Mutations in a minibinder against a Sphingobacteriaceae anti-sigma factor antagonist

Target, the anti-sigma factor antagonist: MIEIYKHENYCVLKIGKSEANLELADSLKNAVSATIEKGHIFIIVDFKQVDYVDSTFLAALVSALKEAMKHKGDIAVARLNKHIEHLFRLVRMDKVLMIFPDLPESFTGSFGRNSGGQS

Starting binder: MSLEEELRRLPRYYAVAQALLALWRLIKDPEDKKYFSKMRKEFVRDFRPLYEKLKDYIPNPEEFERIIEKLEKIP

Predicted starting complex, target first:
Amino acid sequence: MIEIYKHENYCVLKIGKSEANLELADSLKNAVSATIEKGHIFIIVDFKQVDYVDSTFLAALVSALKEAMKHKGDIAVARLNKHIEHLFRLVRMDKVLMIFPDLPESFTGSFGRNSGGQS
Amino acid sequence: MSLEEELRRLPRYYAVAQALLALWRLIKDPEDKKYFSKMRKEFVRDFRPLYEKLKDYIPNPEEFERIIEKLEKIP
């Protein structure tokens, strides 16, 4: 159950379940592919409603990121709770994609804008 | 894609590889391991050729070789 919204210059994929696990992995990949097919290559996955993720969902997120990168796009995540953010850092996902505390005004890629550490 | 653009992408592939190795250590369920291994094979299928194309242009090729080999050894 992943809801897709256009927001500013990117699309939001909002996870509608409290647990993001293997059962949602295909839904995530399909939502990302569908969004890219429509020409929206900058995507933020919104974890506002998510209490728990597992490593298989994180692996699915990496697979989805690879697809976006092939189309010169990018994926970031937003609104992680403290527990999930800790897991991201533990497995170095914070080095792979941006983590936003709230949905930003714009998103055009992690390395295009943030490679120099500017804010 | 130009050589310069590919070189700019290579460090992100390395970061992803590190994350995948870290994730593998956390997976216990056999079905989850199968899902991960399939996705990891797809990633390596892209990463290995990119590294081989670029390895003479980077300062630390042995570091990349080691991490790719670790991913390739996942069952």
């Amino acid at each position: 159950m992943i809801e897709i919204y256009k927001h500013e210059n990117y699309c939001v994929l909002k996870i509608g379940k409290s647990e993001a696990n293997l059962e949602l992995a295909d839904s995530l990949k399909n939502a990302v592919s569908a969004t890219i097919e429509k020409g929206h290559i900058f995507i933020i996955v919104d974890f506002k409603q998510v209490d728990y993720v597992d490593s298989t969902f994180l692996a699915a997120l990496v697979s989805a990121l690879k697809e976006a990168m092939k189309h010169k796009g990018d994926i970031a995540v937003a609104r992680l709770n403290k527990h999930i953010e800790h897991l991201f850092r533990l497995v170095r996902m914070d080095k792979v994609l941006m983590i936003f505390p709230d949905l930003p005004e714009s998103f055009t890629g992690s390395f295009g804008r943030n490679s120099g550490g500017q804010s | 894609m130009s050589l310069e653009e590919e070189l700019r992408r290579l460090p992100r592939y390395y970061a992803v590889a590190q994350a995948l190795l870290a994730l593998w250590r956390l997976i216990k369920d056999p079905e989850d391991k199968k899902y991960f291994s399939k996705m990891r094979k797809e990633f390596v299928r892209d990463f290995r050729p990119l590294y081989e194309k670029l390895k003479d242009y980077i300062p630390n090729p042995e570091e990349f070789e080691r991490i790719i080999e670790k991913l390739e050894k996942i069952p």

All structures and binding effects here are a model's predictions, plausible but not measured.

1. D32K changes Asp32 in binder helix 2, which touches target Thr56 and lies near the like-charged Asp54. The mutant's predicted affinity increases, and it becomes the current lead. Lys32 keeps the Thr56 contact and forms a salt bridge with Asp54, so the gain probably comes from turning repulsion into attraction.

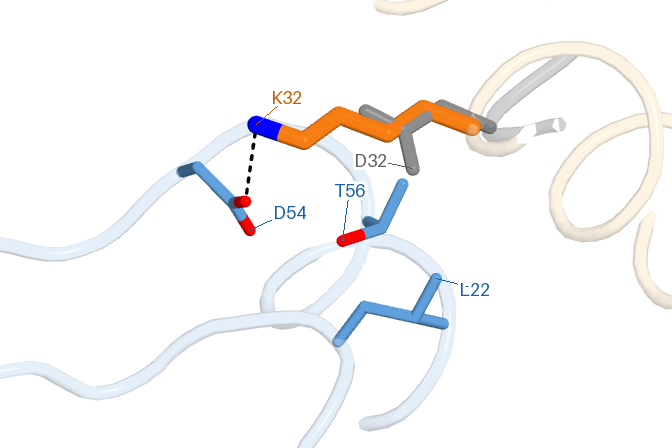
D32K beside target Leu22, Asp54 and Thr56, with the old side chain gray, the new one orange and target residues blue. Only one of the repeated predictions is pictured each time, with dashes for its possible hydrogen bonds; only those that persist from model to model count as bonds in the text.

2. M39D replaces Met39 in helix 2, which rests against target Lys29. The mutant is predicted to bind far worse than the current lead. The model cannot place it reliably on the target. Despite the nearby lysine, a short, charged side chain probably cannot substitute for methionine's nonpolar packing.

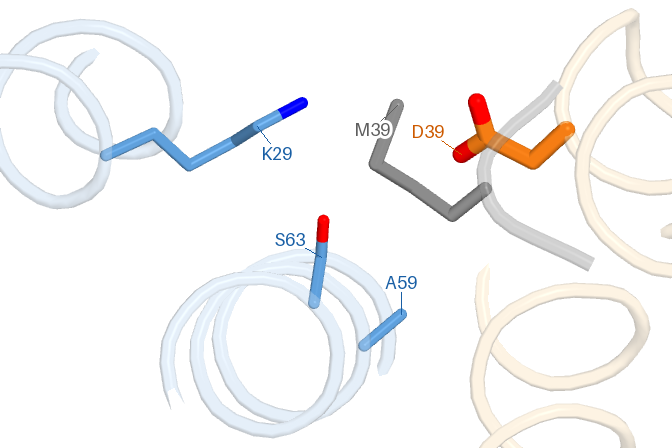
M39D, overlaid on the earlier pose, with target Lys29, Ala59 and Ser63.

3. Y13H, L23M and F36K span both binder helices. Tyr13 touches target Met69, Leu23 meets Ser55, Leu58 and Val91, and Phe36 covers Ala59. Together, the mutations greatly loosen predicted binding. No dependable binding arrangement emerges. Placing a charge against nonpolar Ala59 may be costly, but the three effects cannot be separated.

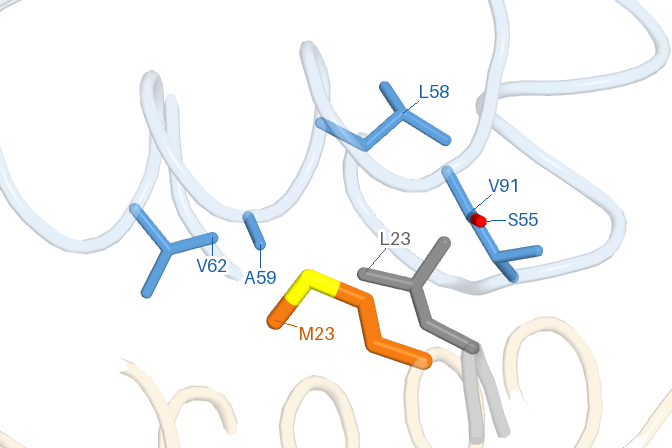
L23M with target Ser55, Leu58, Ala59, Val62 and Val91.

4. A15L enlarges Ala15 in helix 1, which only grazes target Lys95 and Val96. The predicted effect on binding is favorable, and the mutant becomes the current lead. Leu15 packs against target Lys95 and Phe111, probably filling space that alanine leaves open. Binder Glu31 and Phe43 also gain contacts.

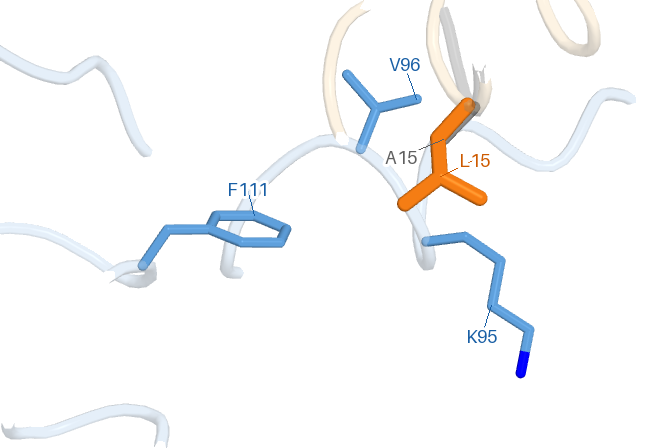
A15L with target Lys95, Val96 and Phe111.

5. V16L, L20F and F43Q alter binder residues that touch target Val96, Val62 and Lys66, respectively. The complex shows severely impaired binding in the prediction. Yet Leu16 adds target Val62, Leu65 and Met69, Phe20 adds Ala59, and Gln43 hydrogen-bonds to Lys66. Binder Arg12 loses target Leu65, and Tyr35 loses Ala60. The extra bulk may displace the helices, although no single mutation can be blamed.

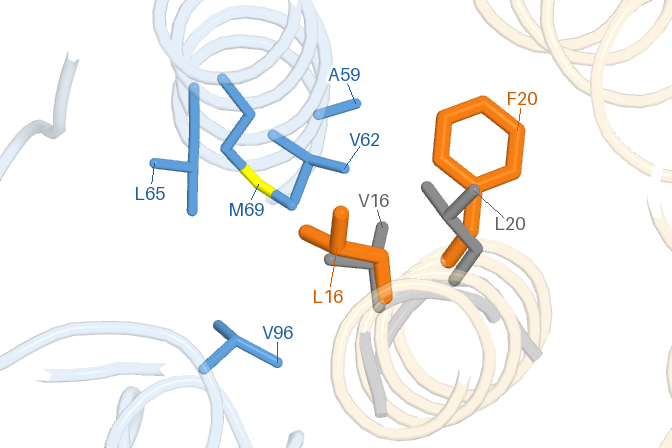
V16L and L20F with target Ala59, Val62, Leu65, Met69 and Val96.

6. A22R lengthens Ala22 in helix 1, which touches target Val91. Predicted affinity is maintained, and the lead is unchanged. Arg22 packs against Val91 and Arg92 but brings its positive charge close to that of Arg92. The added packing and the repulsion may cancel.

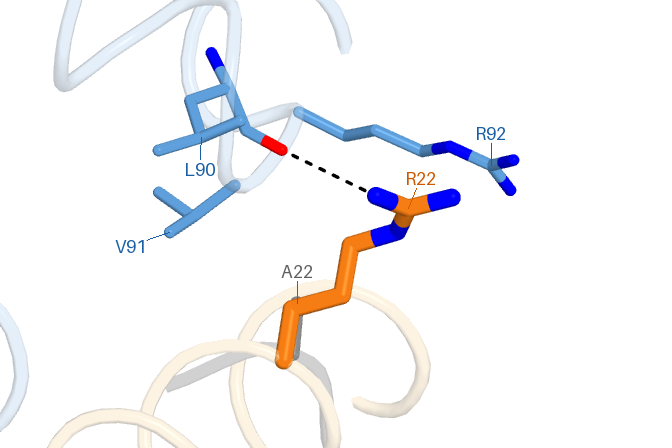
A22R with target Leu90, Val91 and Arg92.

7. E31A trims Glu31 in helix 2, which leans on target Leu22. The mutant is expected to bind about as well as the current lead and is not adopted. Ala31 makes no lasting contact with the target, suggesting that the glutamate contributes little.

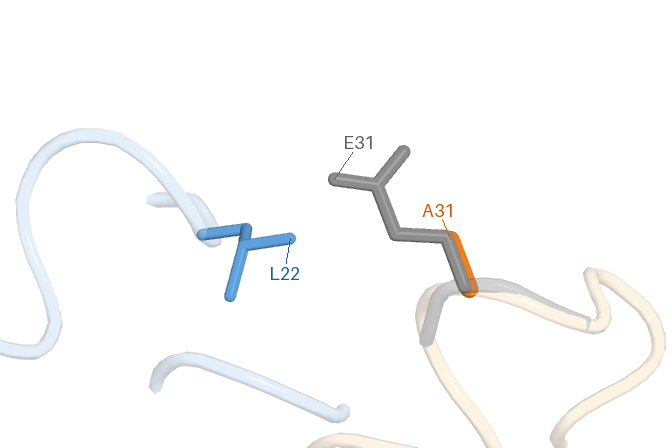
E31A with target Leu22.

8. L20V shortens Leu20 in helix 1, which sits against target Val62. The mutation preserves predicted binding, and the lead stands. Val20 only brushes Val62, and binder Arg12, Phe36 and Met39 each lose some packing. The contacts do not explain why these losses are tolerated.

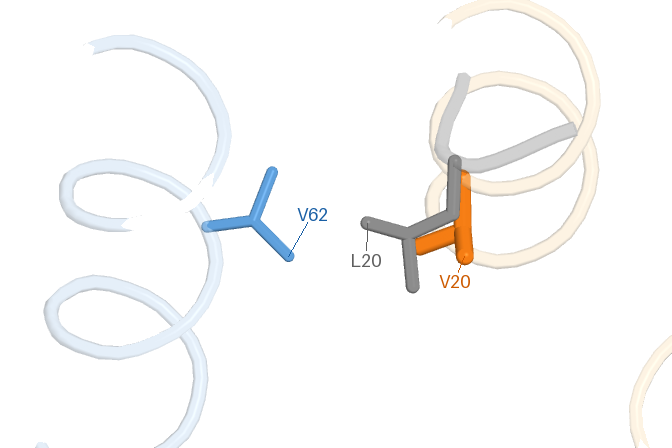
L20V with target Val62.

9. R12G, L15E and E31K are combined. In helix 1, Arg12 packs against target Leu65, Met69 and Phe111, forms a salt bridge with Asp74 and hydrogen-bonds to the Val96 backbone. Binder Leu15 touches target Lys95 and Phe111, and Glu31 touches Leu22. The predicted effect is strongly unfavorable. Gly12 keeps only a faint contact with Phe111, Glu15 trades its packing for a salt bridge with Arg92, and Lys31 still meets Leu22. Losing the arginine's network is a likely cause, though it is not isolated.

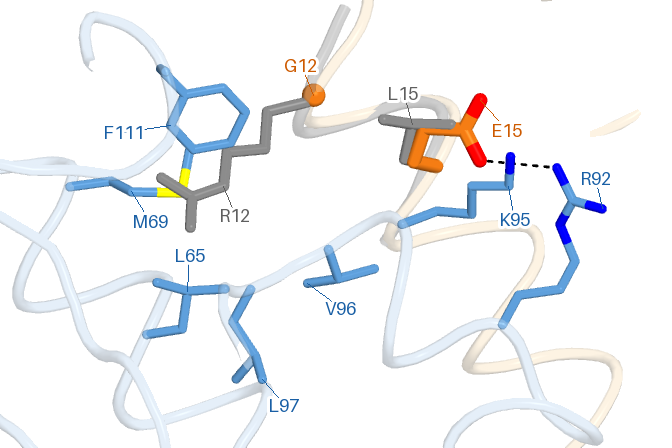
R12G and L15E with target Leu65, Met69, Arg92, Lys95, Val96 and Phe111.

10. L23M is now tested alone, replacing the helix 1 leucine that contacts target Ser55, Leu58 and Val91. The complex shows improved predicted binding, and the mutant becomes the current lead. Met23 keeps those partners and reaches Ala59 and Met93, probably because its flexible, unbranched chain fits this largely nonpolar patch better. The loss in mutant 3 therefore likely involves Y13H, F36K or both.

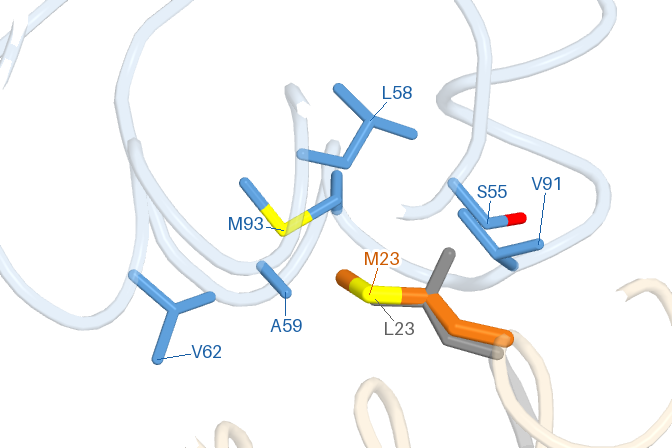
L23M with target Ser55, Leu58, Ala59, Val62, Val91 and Met93.

11. R9D, K32G and Y35A are introduced together. Binder Arg9 touches target Met69 and hydrogen-bonds to its backbone, Lys32 pairs with Asp54, and Tyr35 covers Leu22, Ala25 and Ala60. Predicted affinity holds about level, so the lead is retained. Asp9 still touches Met69 and forms a salt bridge with target Arg113, Gly32 loses the Asp54 bridge, and Ala35 keeps only Leu22. Gains may offset losses, and glycine also avoids the original repulsion with Asp54.

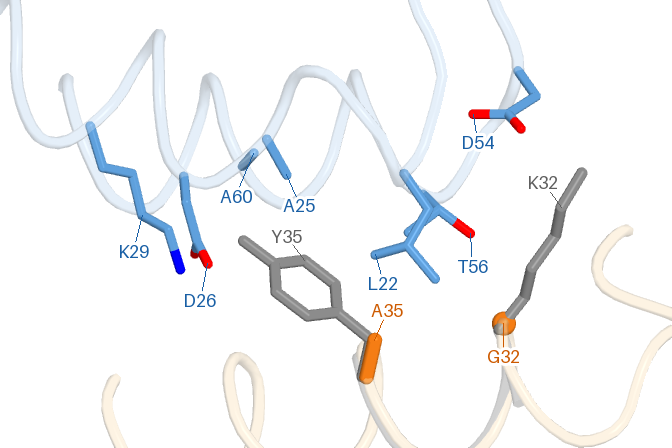
Y35A and K32G with target Leu22, Ala25, Asp54, Thr56 and Ala60.

12. A22R returns, now beside Met23, replacing the alanine that touches target Val91. The mutant is predicted to bind about as well as the current lead and is set aside. Arg22 hydrogen-bonds to the target's Leu90 backbone but again approaches the like-charged Arg92, while binder Gln18 loses its hydrogen bond to Arg92. The exchange appears to bring no net benefit.

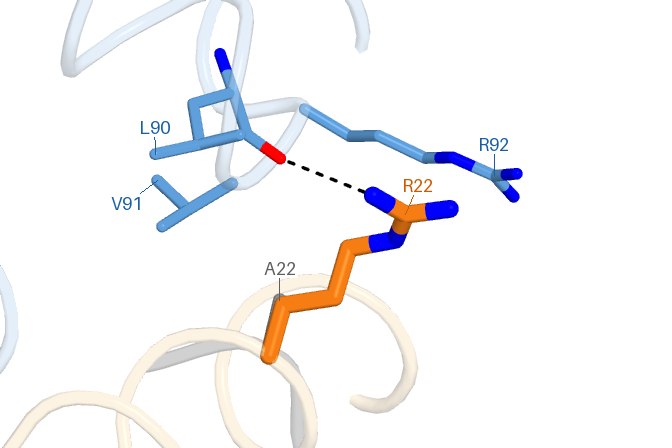
A22R with target Leu90, Val91 and Arg92.

13. R12A, L15R and A22W all lie in helix 1. Arg12 holds its network around target Asp74, here including a hydrogen bond to Ser110, while Leu15 touches Lys95 and Ala22 touches Val91. The mutations sharply weaken predicted binding. The binder's placement becomes uncertain. As in mutant 9, Arg12 is removed and position 15 becomes charged, so either change, or the bulky tryptophan, could be responsible.

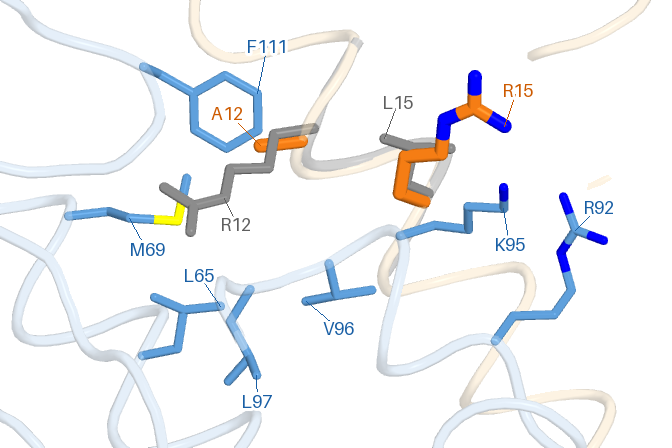
R12A and L15R, overlaid on the earlier pose, with target Leu65, Met69, Arg92, Lys95, Val96 and Phe111.

14. A19W enlarges Ala19 in helix 1, which lies just within reach of target Val91, Arg92, Met93 and Val96. The predicted effect is highly unfavorable. Trp19 packs against Leu58, Ala59, Val62, Met93 and Val96 and hydrogen-bonds to the Val91 backbone. However, binder Leu15, Val16 and Gln18 lose their contacts with target Lys95, Val96 and Arg92, respectively. The ring probably wedges helix 1 away from the surface.

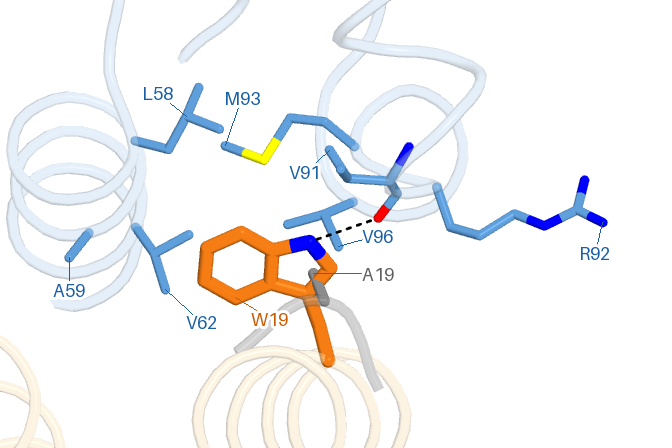
A19W with target Leu58, Ala59, Val62, Val91, Arg92, Met93 and Val96.

15. F43L replaces Phe43 in helix 2, which only skims target Lys66. The complex shows greatly impaired predicted binding. Leu43 touches Lys66 just as lightly, so the local contacts do not explain the drop. Binder Gln18 loses target Arg92, hinting that the phenyl ring helps position the two helices. Mutant 5 also lacks this ring.

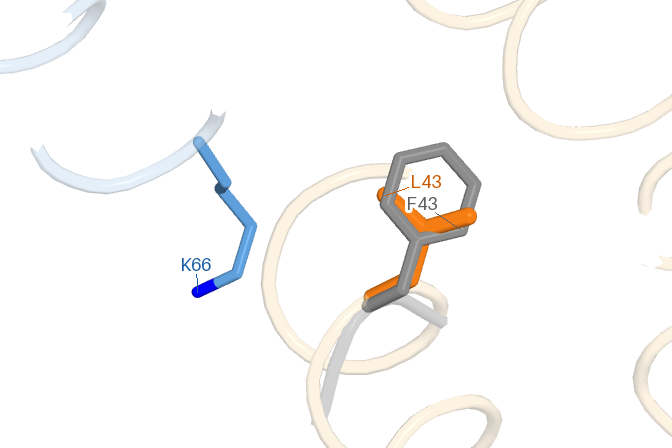
F43L with target Lys66.

16. L15F, V16A and Y35A are combined. Binder Leu15 touches target Lys95, Val16 meets Val62 and Val96, and Tyr35 covers Leu22, Ala25 and Ala60. Predicted affinity increases, and the mutant becomes the current lead. Phe15 keeps Lys95, Ala16 keeps Val96 and Ala35 keeps Leu22. Binder Tyr13, Ala19 and Leu20 gain target Lys66, Met93 and Ala59, respectively, although Gln18 loses Arg92 and Arg12 loses Leu65. Smaller side chains may let the helices settle closer, but the credit cannot be divided.

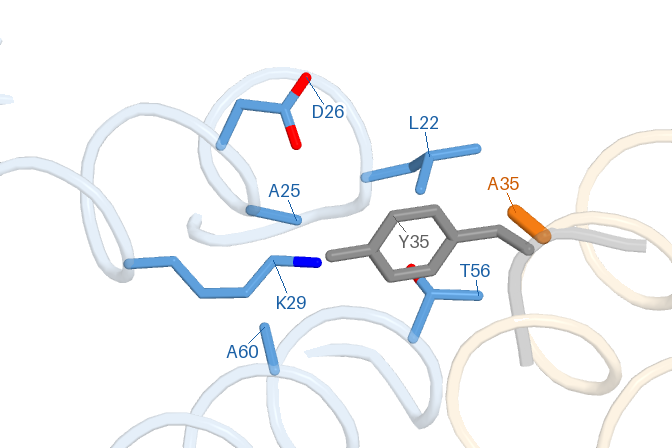
Y35A with target Leu22, Ala25, Asp26, Lys29, Thr56 and Ala60.

17. Y13R, F15L and K32Y change Tyr13, which touches target Lys66 and Met69, Phe15, which touches Lys95, and Lys32, which pairs with Asp54. The mutant is expected to bind far worse than the current lead. The model finds no trustworthy arrangement for the complex. Leu15 is tolerated in earlier leads, so suspicion falls on placing arginine near Lys66 or a bulky ring near Asp54, though neither is tested alone.

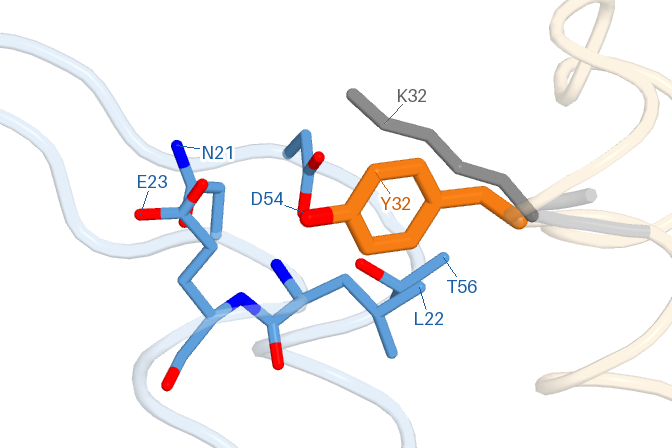
K32Y, overlaid on the earlier pose, with target Asn21, Leu22, Glu23, Asp54 and Thr56.

The best design is mutant 16, which carries A15F, V16A, L23M, D32K and Y35A relative to the start. It is predicted to bind far better than the starting binder, with a confidently modelled interface.

Final binder: MSLEEELRRLPRYYFAAQALLAMWRLIKDPEKKKAFSKMRKEFVRDFRPLYEKLKDYIPNPEEFERIIEKLEKIP

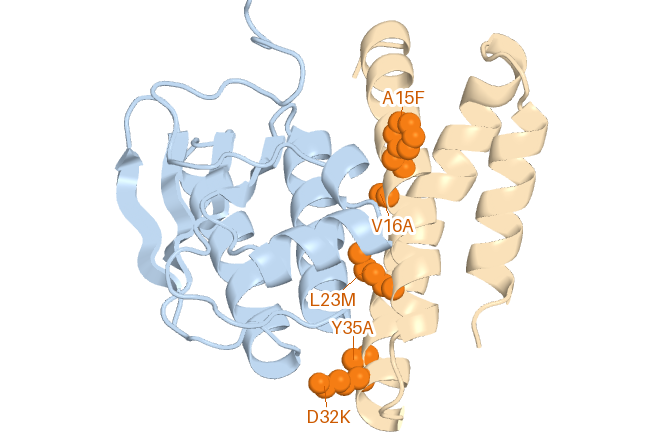
The final complex, with the target pale blue, the binder pale orange and side chains that differ from the start as orange spheres.

The predictions favor a close nonpolar fit against target Leu58, Ala59, Val62, Val91, Met93 and Val96, flanked by complementary charges. In binder helix 1, this means flexible Met23, small Ala19, leucine or valine at position 20 and a large nonpolar residue at 15 against target Lys95. In helix 2, Met39 and Phe43 are worth keeping, since replacing either alone is very costly in the model. Binder Lys32 suits target Asp54, and Asp46, never mutated, pairs with Lys66 and Lys70.

Results from combined mutations more tentatively favor Arg12 against target Asp74, aromatic residues at binder positions 13 and 36, and alanine at 16 and 35. Arginine at 22 and alanine at 31 make little difference. The predictions argue against acidic residues at binder positions 32 and 39, tryptophan at 19 and possibly added bulk at 16 and 20, even when the larger side chain touches more of the target.